Mutations at the interface between a nanobody and papillomavirus E6

The target is protein E6 from Micromys minutus papillomavirus: MPQPTRPYSFMELCREYTLEQLLKFLNVTLDTLMLPCHFCSSFMDLNNKASYLASQLKVIVKDCCFKGACIKCRRKLAFAERQKYQVCVGEADLVEAMVGSHVINLTVRCSECLALLTASEKLDAKCELQTFILVRHMWRTSCRACRTPAIEC

The starting nanobody, numbered sequentially rather than by an antibody scheme, is: EVQLVESGGGLVQPGRSLTLSCAASGFSTSDNGVGWYRQAPGKQRELVAAINNDIKYVADSVKGRFTISRDNAKNSIYLQMNSLRPEDTALYYCAALLKEDSIIFFYWGQGTQVTVSS

All the structures and outcomes described here are computed predictions, and none has been measured.

The first trial gives the binder methionine in place of both Gly33 and Asn52, and valine in place of Tyr57. Due to these mutations, the predicted interaction is undermined. In the starting design, Asn52 in CDR2 hydrogen-bonds to the backbone of target Ala97, while Tyr57 lies against Asp93, Leu94 and Ala97 of the same target helix. The mutant cannot be placed reliably, and no single change can be blamed. The starting design remains the current lead.

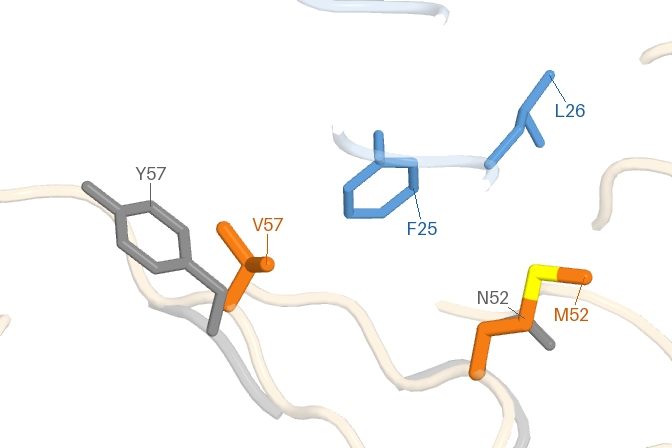
Methionine in place of Asn52 and valine in place of Tyr57 near target Phe25 and Leu26, with the old binder overlaid on the new pose (old side chains gray, new orange, target blue). Each close-up shows one of several predicted models, with close polar atoms joined by dashes; only those that persist from model to model count as bonds in the text.

The next trial puts leucine in place of Ile103 in CDR3. The verdict on predicted binding is that it holds about steady. Leucine rests against target His137, which isoleucine only grazes. Elsewhere the binder gains contacts with target Val99 and Trp139 but loses some with Asp93, Leu94 and Ala97, so the changes may simply cancel. The mutation is not kept.

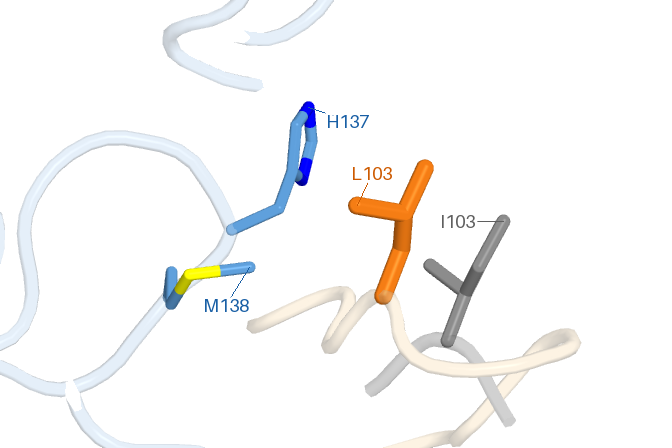
Leucine in place of Ile103, beside target His137 and Met138.

Given glutamate in place of Gly33, valine in place of Ala59 and glycine in place of Ile104, predicted binding drops. Gly33 sits at the edge of target Ala97 and Met98, Ala59 brushes Glu91 and Leu94, and the backbone of Ile104 hydrogen-bonds to target His137. No dependable pose emerges for the mutant. A charge beside nonpolar residues could be costly, as could a floppier CDR3, but this trial cannot separate them.

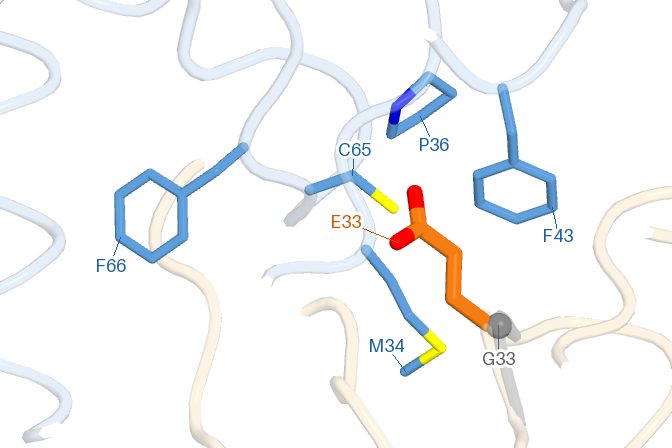
Glutamate in place of Gly33, with the old binder overlaid on the new pose and target Met34, Pro36, Phe43, Cys65 and Phe66 drawn.

Leucine in place of both Val34 and Phe106, together with serine in place of Ile104, is predicted to impair binding. Binder Val34 has little contact to lose, but Phe106 covers a hydrophobic patch formed by Val87, Cys88 and Leu134 on the target's strands. Losing that ring is one plausible cause, although the mutant's position is too uncertain to check.

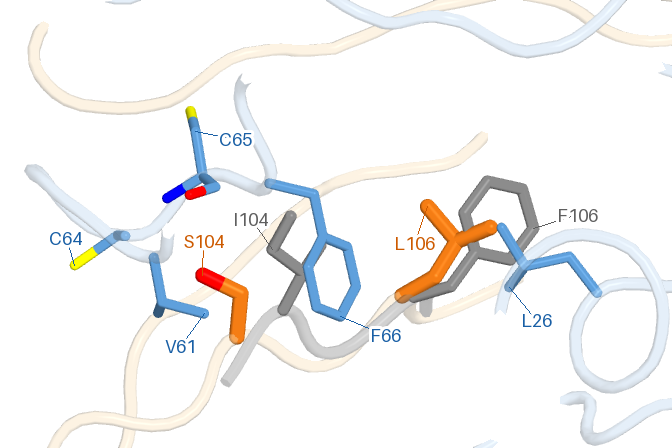
Serine in place of Ile104 and leucine in place of Phe106, with the old binder overlaid on the new pose near target Leu26, Val61 and Phe66.

Methionine in place of Phe106 is then tried alone, and its computed effect on binding is negative. The complex no longer settles into a trustworthy arrangement. Methionine is hydrophobic too, so the inference is that, in the starting design, a flexible chain cannot replace the broad ring against target Val87, Cys88 and Leu134.

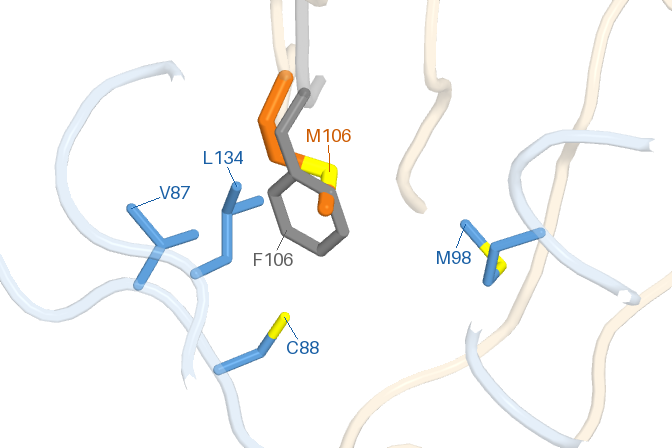
Methionine in place of Phe106, with target Val87, Cys88, Met98 and Leu134.

The following trial has valine in place of Ala50, methionine in place of Ile51 and lysine in place of Phe105. What these produce is weaker predicted binding. In the current lead, Ala50 sits against target Met98, Ile51 skims Ala97 and Phe105 leans on His137. Valine might crowd Met98, and lysine might be a poor partner for the histidine, but without a reliable mutant pose both are conjecture.

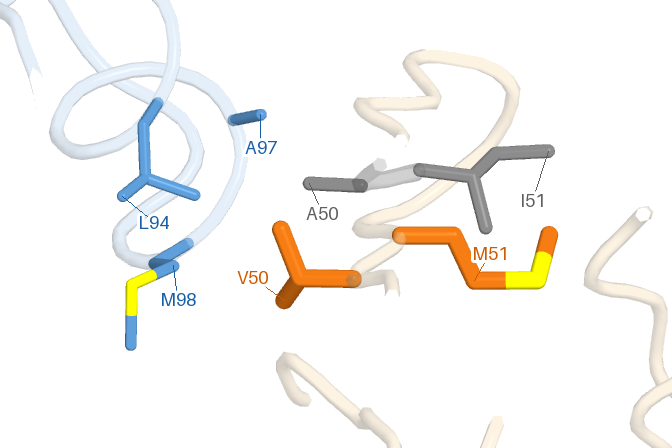
Valine in place of Ala50 and methionine in place of Ile51, with target Leu94, Ala97 and Met98.

With isoleucine in place of Asn52, leucine in place of Ala59 and serine in place of Leu97, the modelled interaction is undermined. Isoleucine has no amide to offer the backbone of target Ala97, and serine lacks the nonpolar bulk that binder Leu97 sets against target Met98 and Val99. Either loss could matter, but the new contacts cannot be read with confidence.

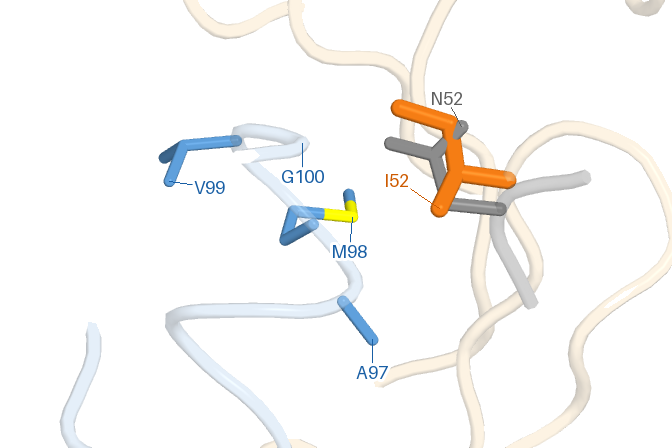
Isoleucine in place of Asn52, with target Ala97, Met98, Val99 and Gly100.

For valine in place of Asn52 on its own, the verdict is worse predicted binding. The binder again lacks a well-defined position, and here one mutation is responsible. Asparagine lies against target Ala97 and Gly100 where the helix ends, and helix ends typically leave backbone carbonyls available. A need for a hydrogen-bond donor here would fit the methionine, isoleucine and valine results alike. The starting design is still the current lead.

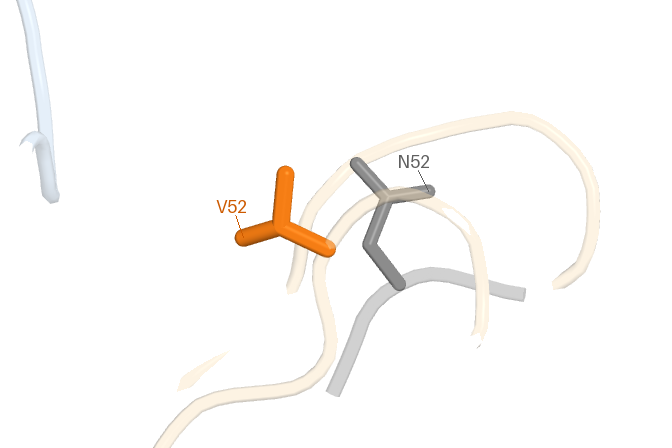
Valine in place of Asn52, with the old binder overlaid on the new pose and no target residue near enough to draw.

Given serine in place of Tyr57, predicted binding rises sharply. The tyrosine spans target Asp93, Leu94 and Ala97, whereas serine keeps only Leu94. Binder Asn52 also loses its packing against Ala97, but Ile55 now reaches that residue and Phe106 reaches target Met98. Perhaps the bulky ring keeps the helix from seating well, so that trimming it helps other residues engage. This design becomes the current lead.

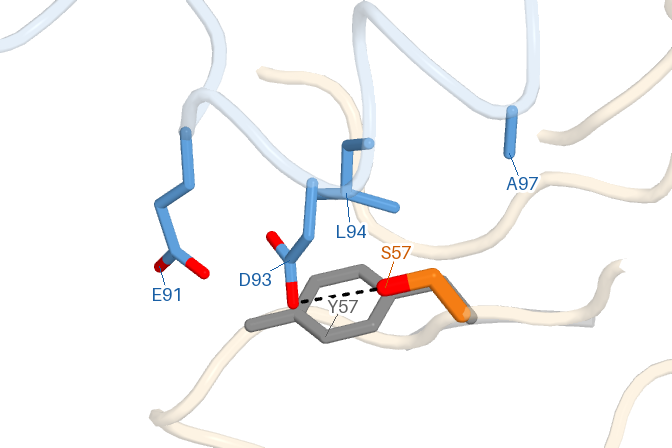
Serine in place of Tyr57, with target Glu91, Asp93, Leu94 and Ala97.

Arginine in place of Ile55, proline in place of Val58 and leucine in place of Lys99 together probably impair predicted binding. The arginine gives up isoleucine's contact with target Ala97 and finds no stable partner, while positions 58 and 99 make little or no contact before or after. Binder Asn52 loses a hydrogen bond to the backbone of target Met98 and its contact with Gly100, and binder Trp108 leaves Val87. Proline may distort the CDR2 strand, though it is not tested alone. The current lead stands.

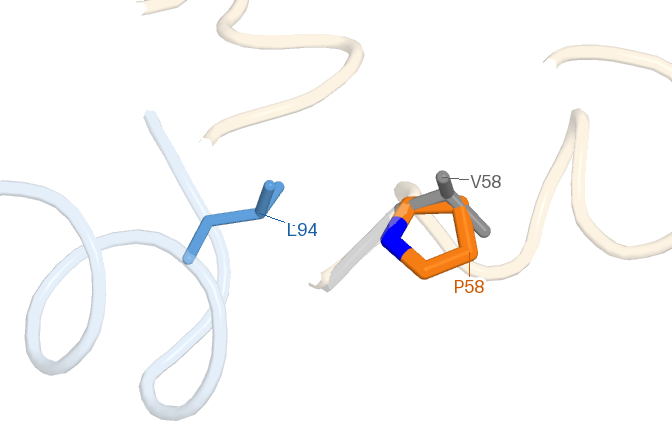
Proline in place of Val58, with target Leu94.

Arginine in place of Ile55 is next combined with asparagine in place of Ile104 and tyrosine in place of Phe106. The computed effect on binding is positive. This time Arg55 forms a salt bridge with target Glu96 and lies along Ala97, Gly100 and Ser101, suggesting that its behavior depends on the accompanying mutations. Tyr106 keeps target Met98 and Leu134, gives up Val87 and Cys88, and adds a hydrogen bond to Trp139, which a phenylalanine ring has no hydroxyl to make. Binder Tyr37 picks up Cys88, and Asn104 retains the backbone hydrogen bond to target His137. The credit cannot be divided, and all three mutations pass into the current lead.

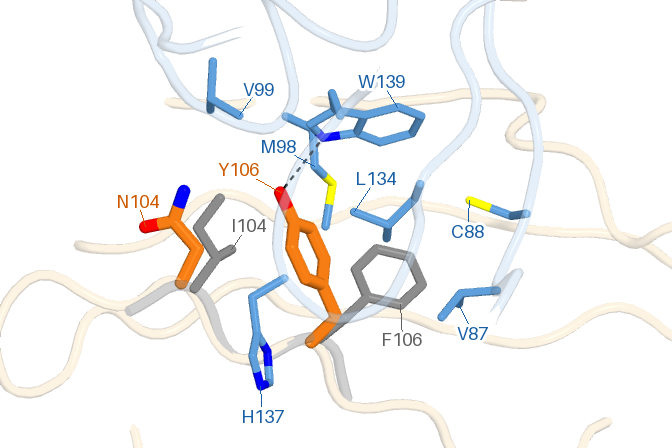
Tyrosine in place of Phe106 and asparagine in place of Ile104, with target residues including Met98, Leu134, His137 and Trp139.

Then come glycine in place of Ser57, histidine in place of Phe105 and methionine in place of Tyr106. What they produce is slightly tighter predicted binding. Glycine largely gives up serine's contacts with target Asp93 and Leu94, His105 stays against target His137, and Met106 keeps Met98 while losing Leu134 and the bond to Trp139. These local changes do not explain the gain, which may come from a small resettling of the helix: binder Tyr37 meets Met98, Ala50 shifts from Ala97 to Leu94, and Asn52 moves its hydrogen bond from the Met98 backbone to that of Ala97. Methionine at 106, unfavorable in the starting design, is tolerated in this company. All three mutations join the current lead.

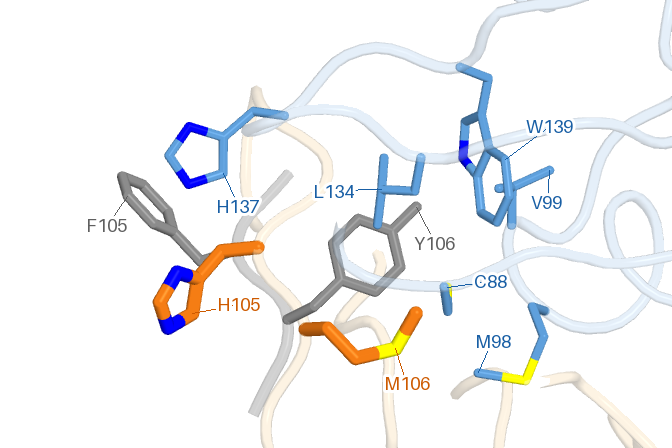
Methionine in place of Tyr106 and histidine in place of Phe105, with target residues including Met98, Leu134, His137 and Trp139.

Due to leucine in place of Gly33, phenylalanine in place of Asn104 and asparagine in place of His105, the predicted interaction is severely undermined. In the current lead, Asn104 nestles against target His137 and Trp139, hydrogen-bonding to the tryptophan and to the histidine's backbone. A phenylalanine side chain cannot make those bonds, and the mutant has no convincing pose. Every replacement of Gly33 has accompanied a loss, hinting at limited room there, but none has been tried alone.

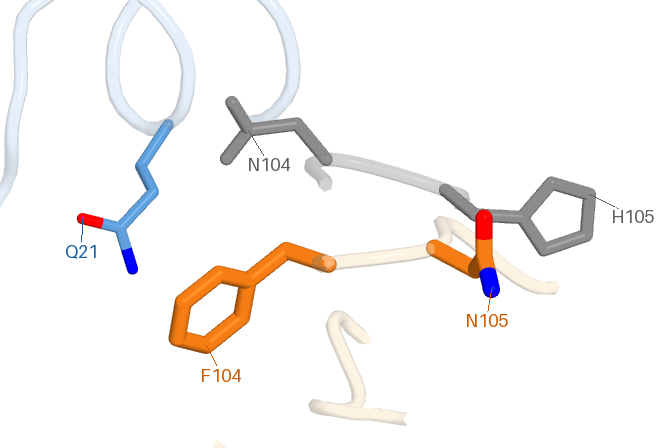
Phenylalanine in place of Asn104 and asparagine in place of His105, with the old binder overlaid on the new pose near target Gln21.

Tyrosine in place of Asn104, as a single mutation, is expected to impair binding. Only a hydrogen bond from its own backbone to target His137 holds it. The asparagine's bonds and packing with His137 and Trp139 are gone, and binder Ile103 also comes away from His137. In this design the site seems to suit a compact amide better than a large ring, in keeping with the phenylalanine trial. Asn104 stays.

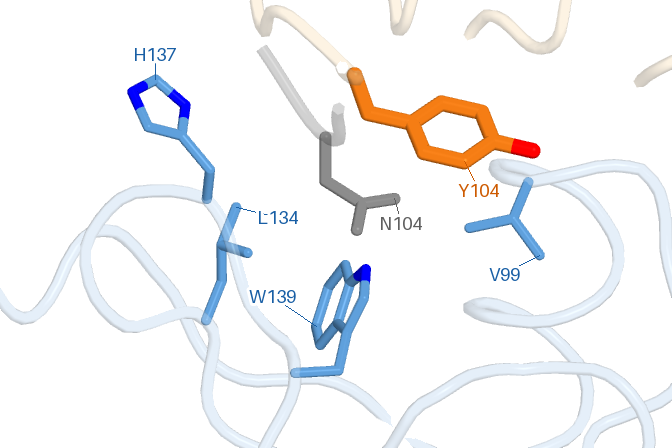
Tyrosine in place of Asn104, with target Val99, Leu134, His137 and Trp139.

Given arginine in place of Ala59, tyrosine in place of Ile103 and leucine in place of His105, predicted binding stays roughly level. Arg59 makes a salt bridge with target Glu91, Tyr103 trades target His137 for Pro2, and Leu105 touches both. In return, binder Asp60 loses its packing against Glu91 and Asn104 loses its grip on His137. The gains appear to be offset, and the current lead is unchanged.

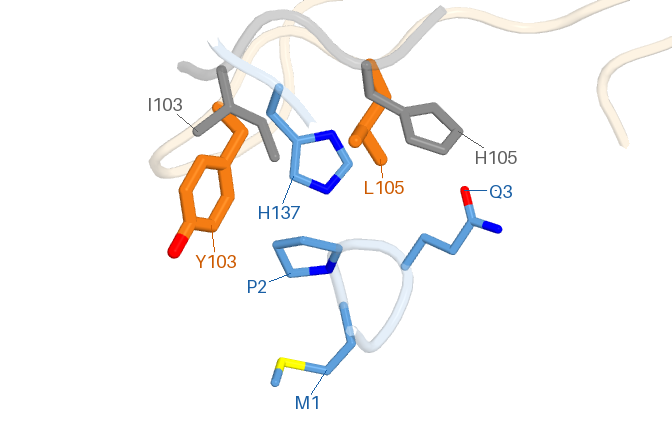
Leucine in place of His105 and tyrosine in place of Ile103, with target Met1, Pro2, Gln3 and His137.

The best design overall carries Arg55, Gly57, Asn104, His105 and Met106. Its interface is confidently modelled, and it is predicted to bind far better than the starting nanobody. Its sequence is: EVQLVESGGGLVQPGRSLTLSCAASGFSTSDNGVGWYRQAPGKQRELVAAINNDRKGVADSVKGRFTISRDNAKNSIYLQMNSLRPEDTALYYCAALLKEDSINHMYWGQGTQVTVSS

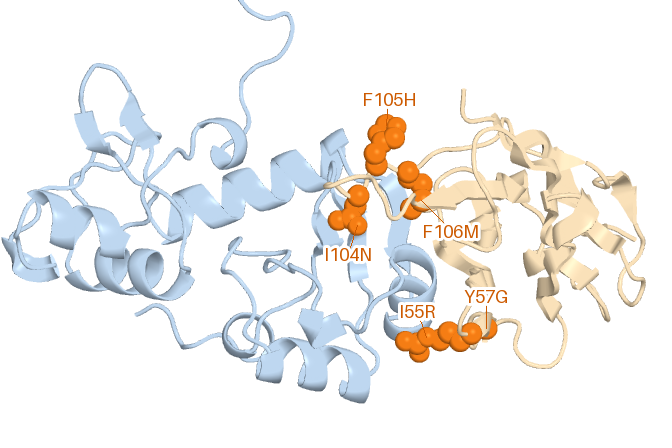
The whole final complex, with the target pale blue, the binder pale orange and side chains that differ from the start as orange spheres.

The predictions favor a binder that surrounds target Leu94 and Met98 with hydrophobic surface, supplied here by Tyr37, Leu47, Ala50, Leu97 and Met106, while the backbones of framework Arg45 and Leu47 pair with the target strand at Val89. Position 106 suits a sizeable hydrophobic side chain, though which one depends on its neighbors. Position 57 does best small, and serine in place of tyrosine there is the clearest single gain.

Around that core, the predictions favor well-placed polar groups: asparagine at binder position 52 for the backbone at the helix end, asparagine at 104 for target His137 and Trp139, and, on less direct evidence, arginine at 55 for target Glu96. Binder positions 103 and 105 flank His137 and tolerate some variation. The predictions argue against nonpolar replacements at 52 and large aromatic rings at 57 or 104. More tentatively, since these appear only in combinations, they also discourage enlarging Gly33 or putting proline at 58.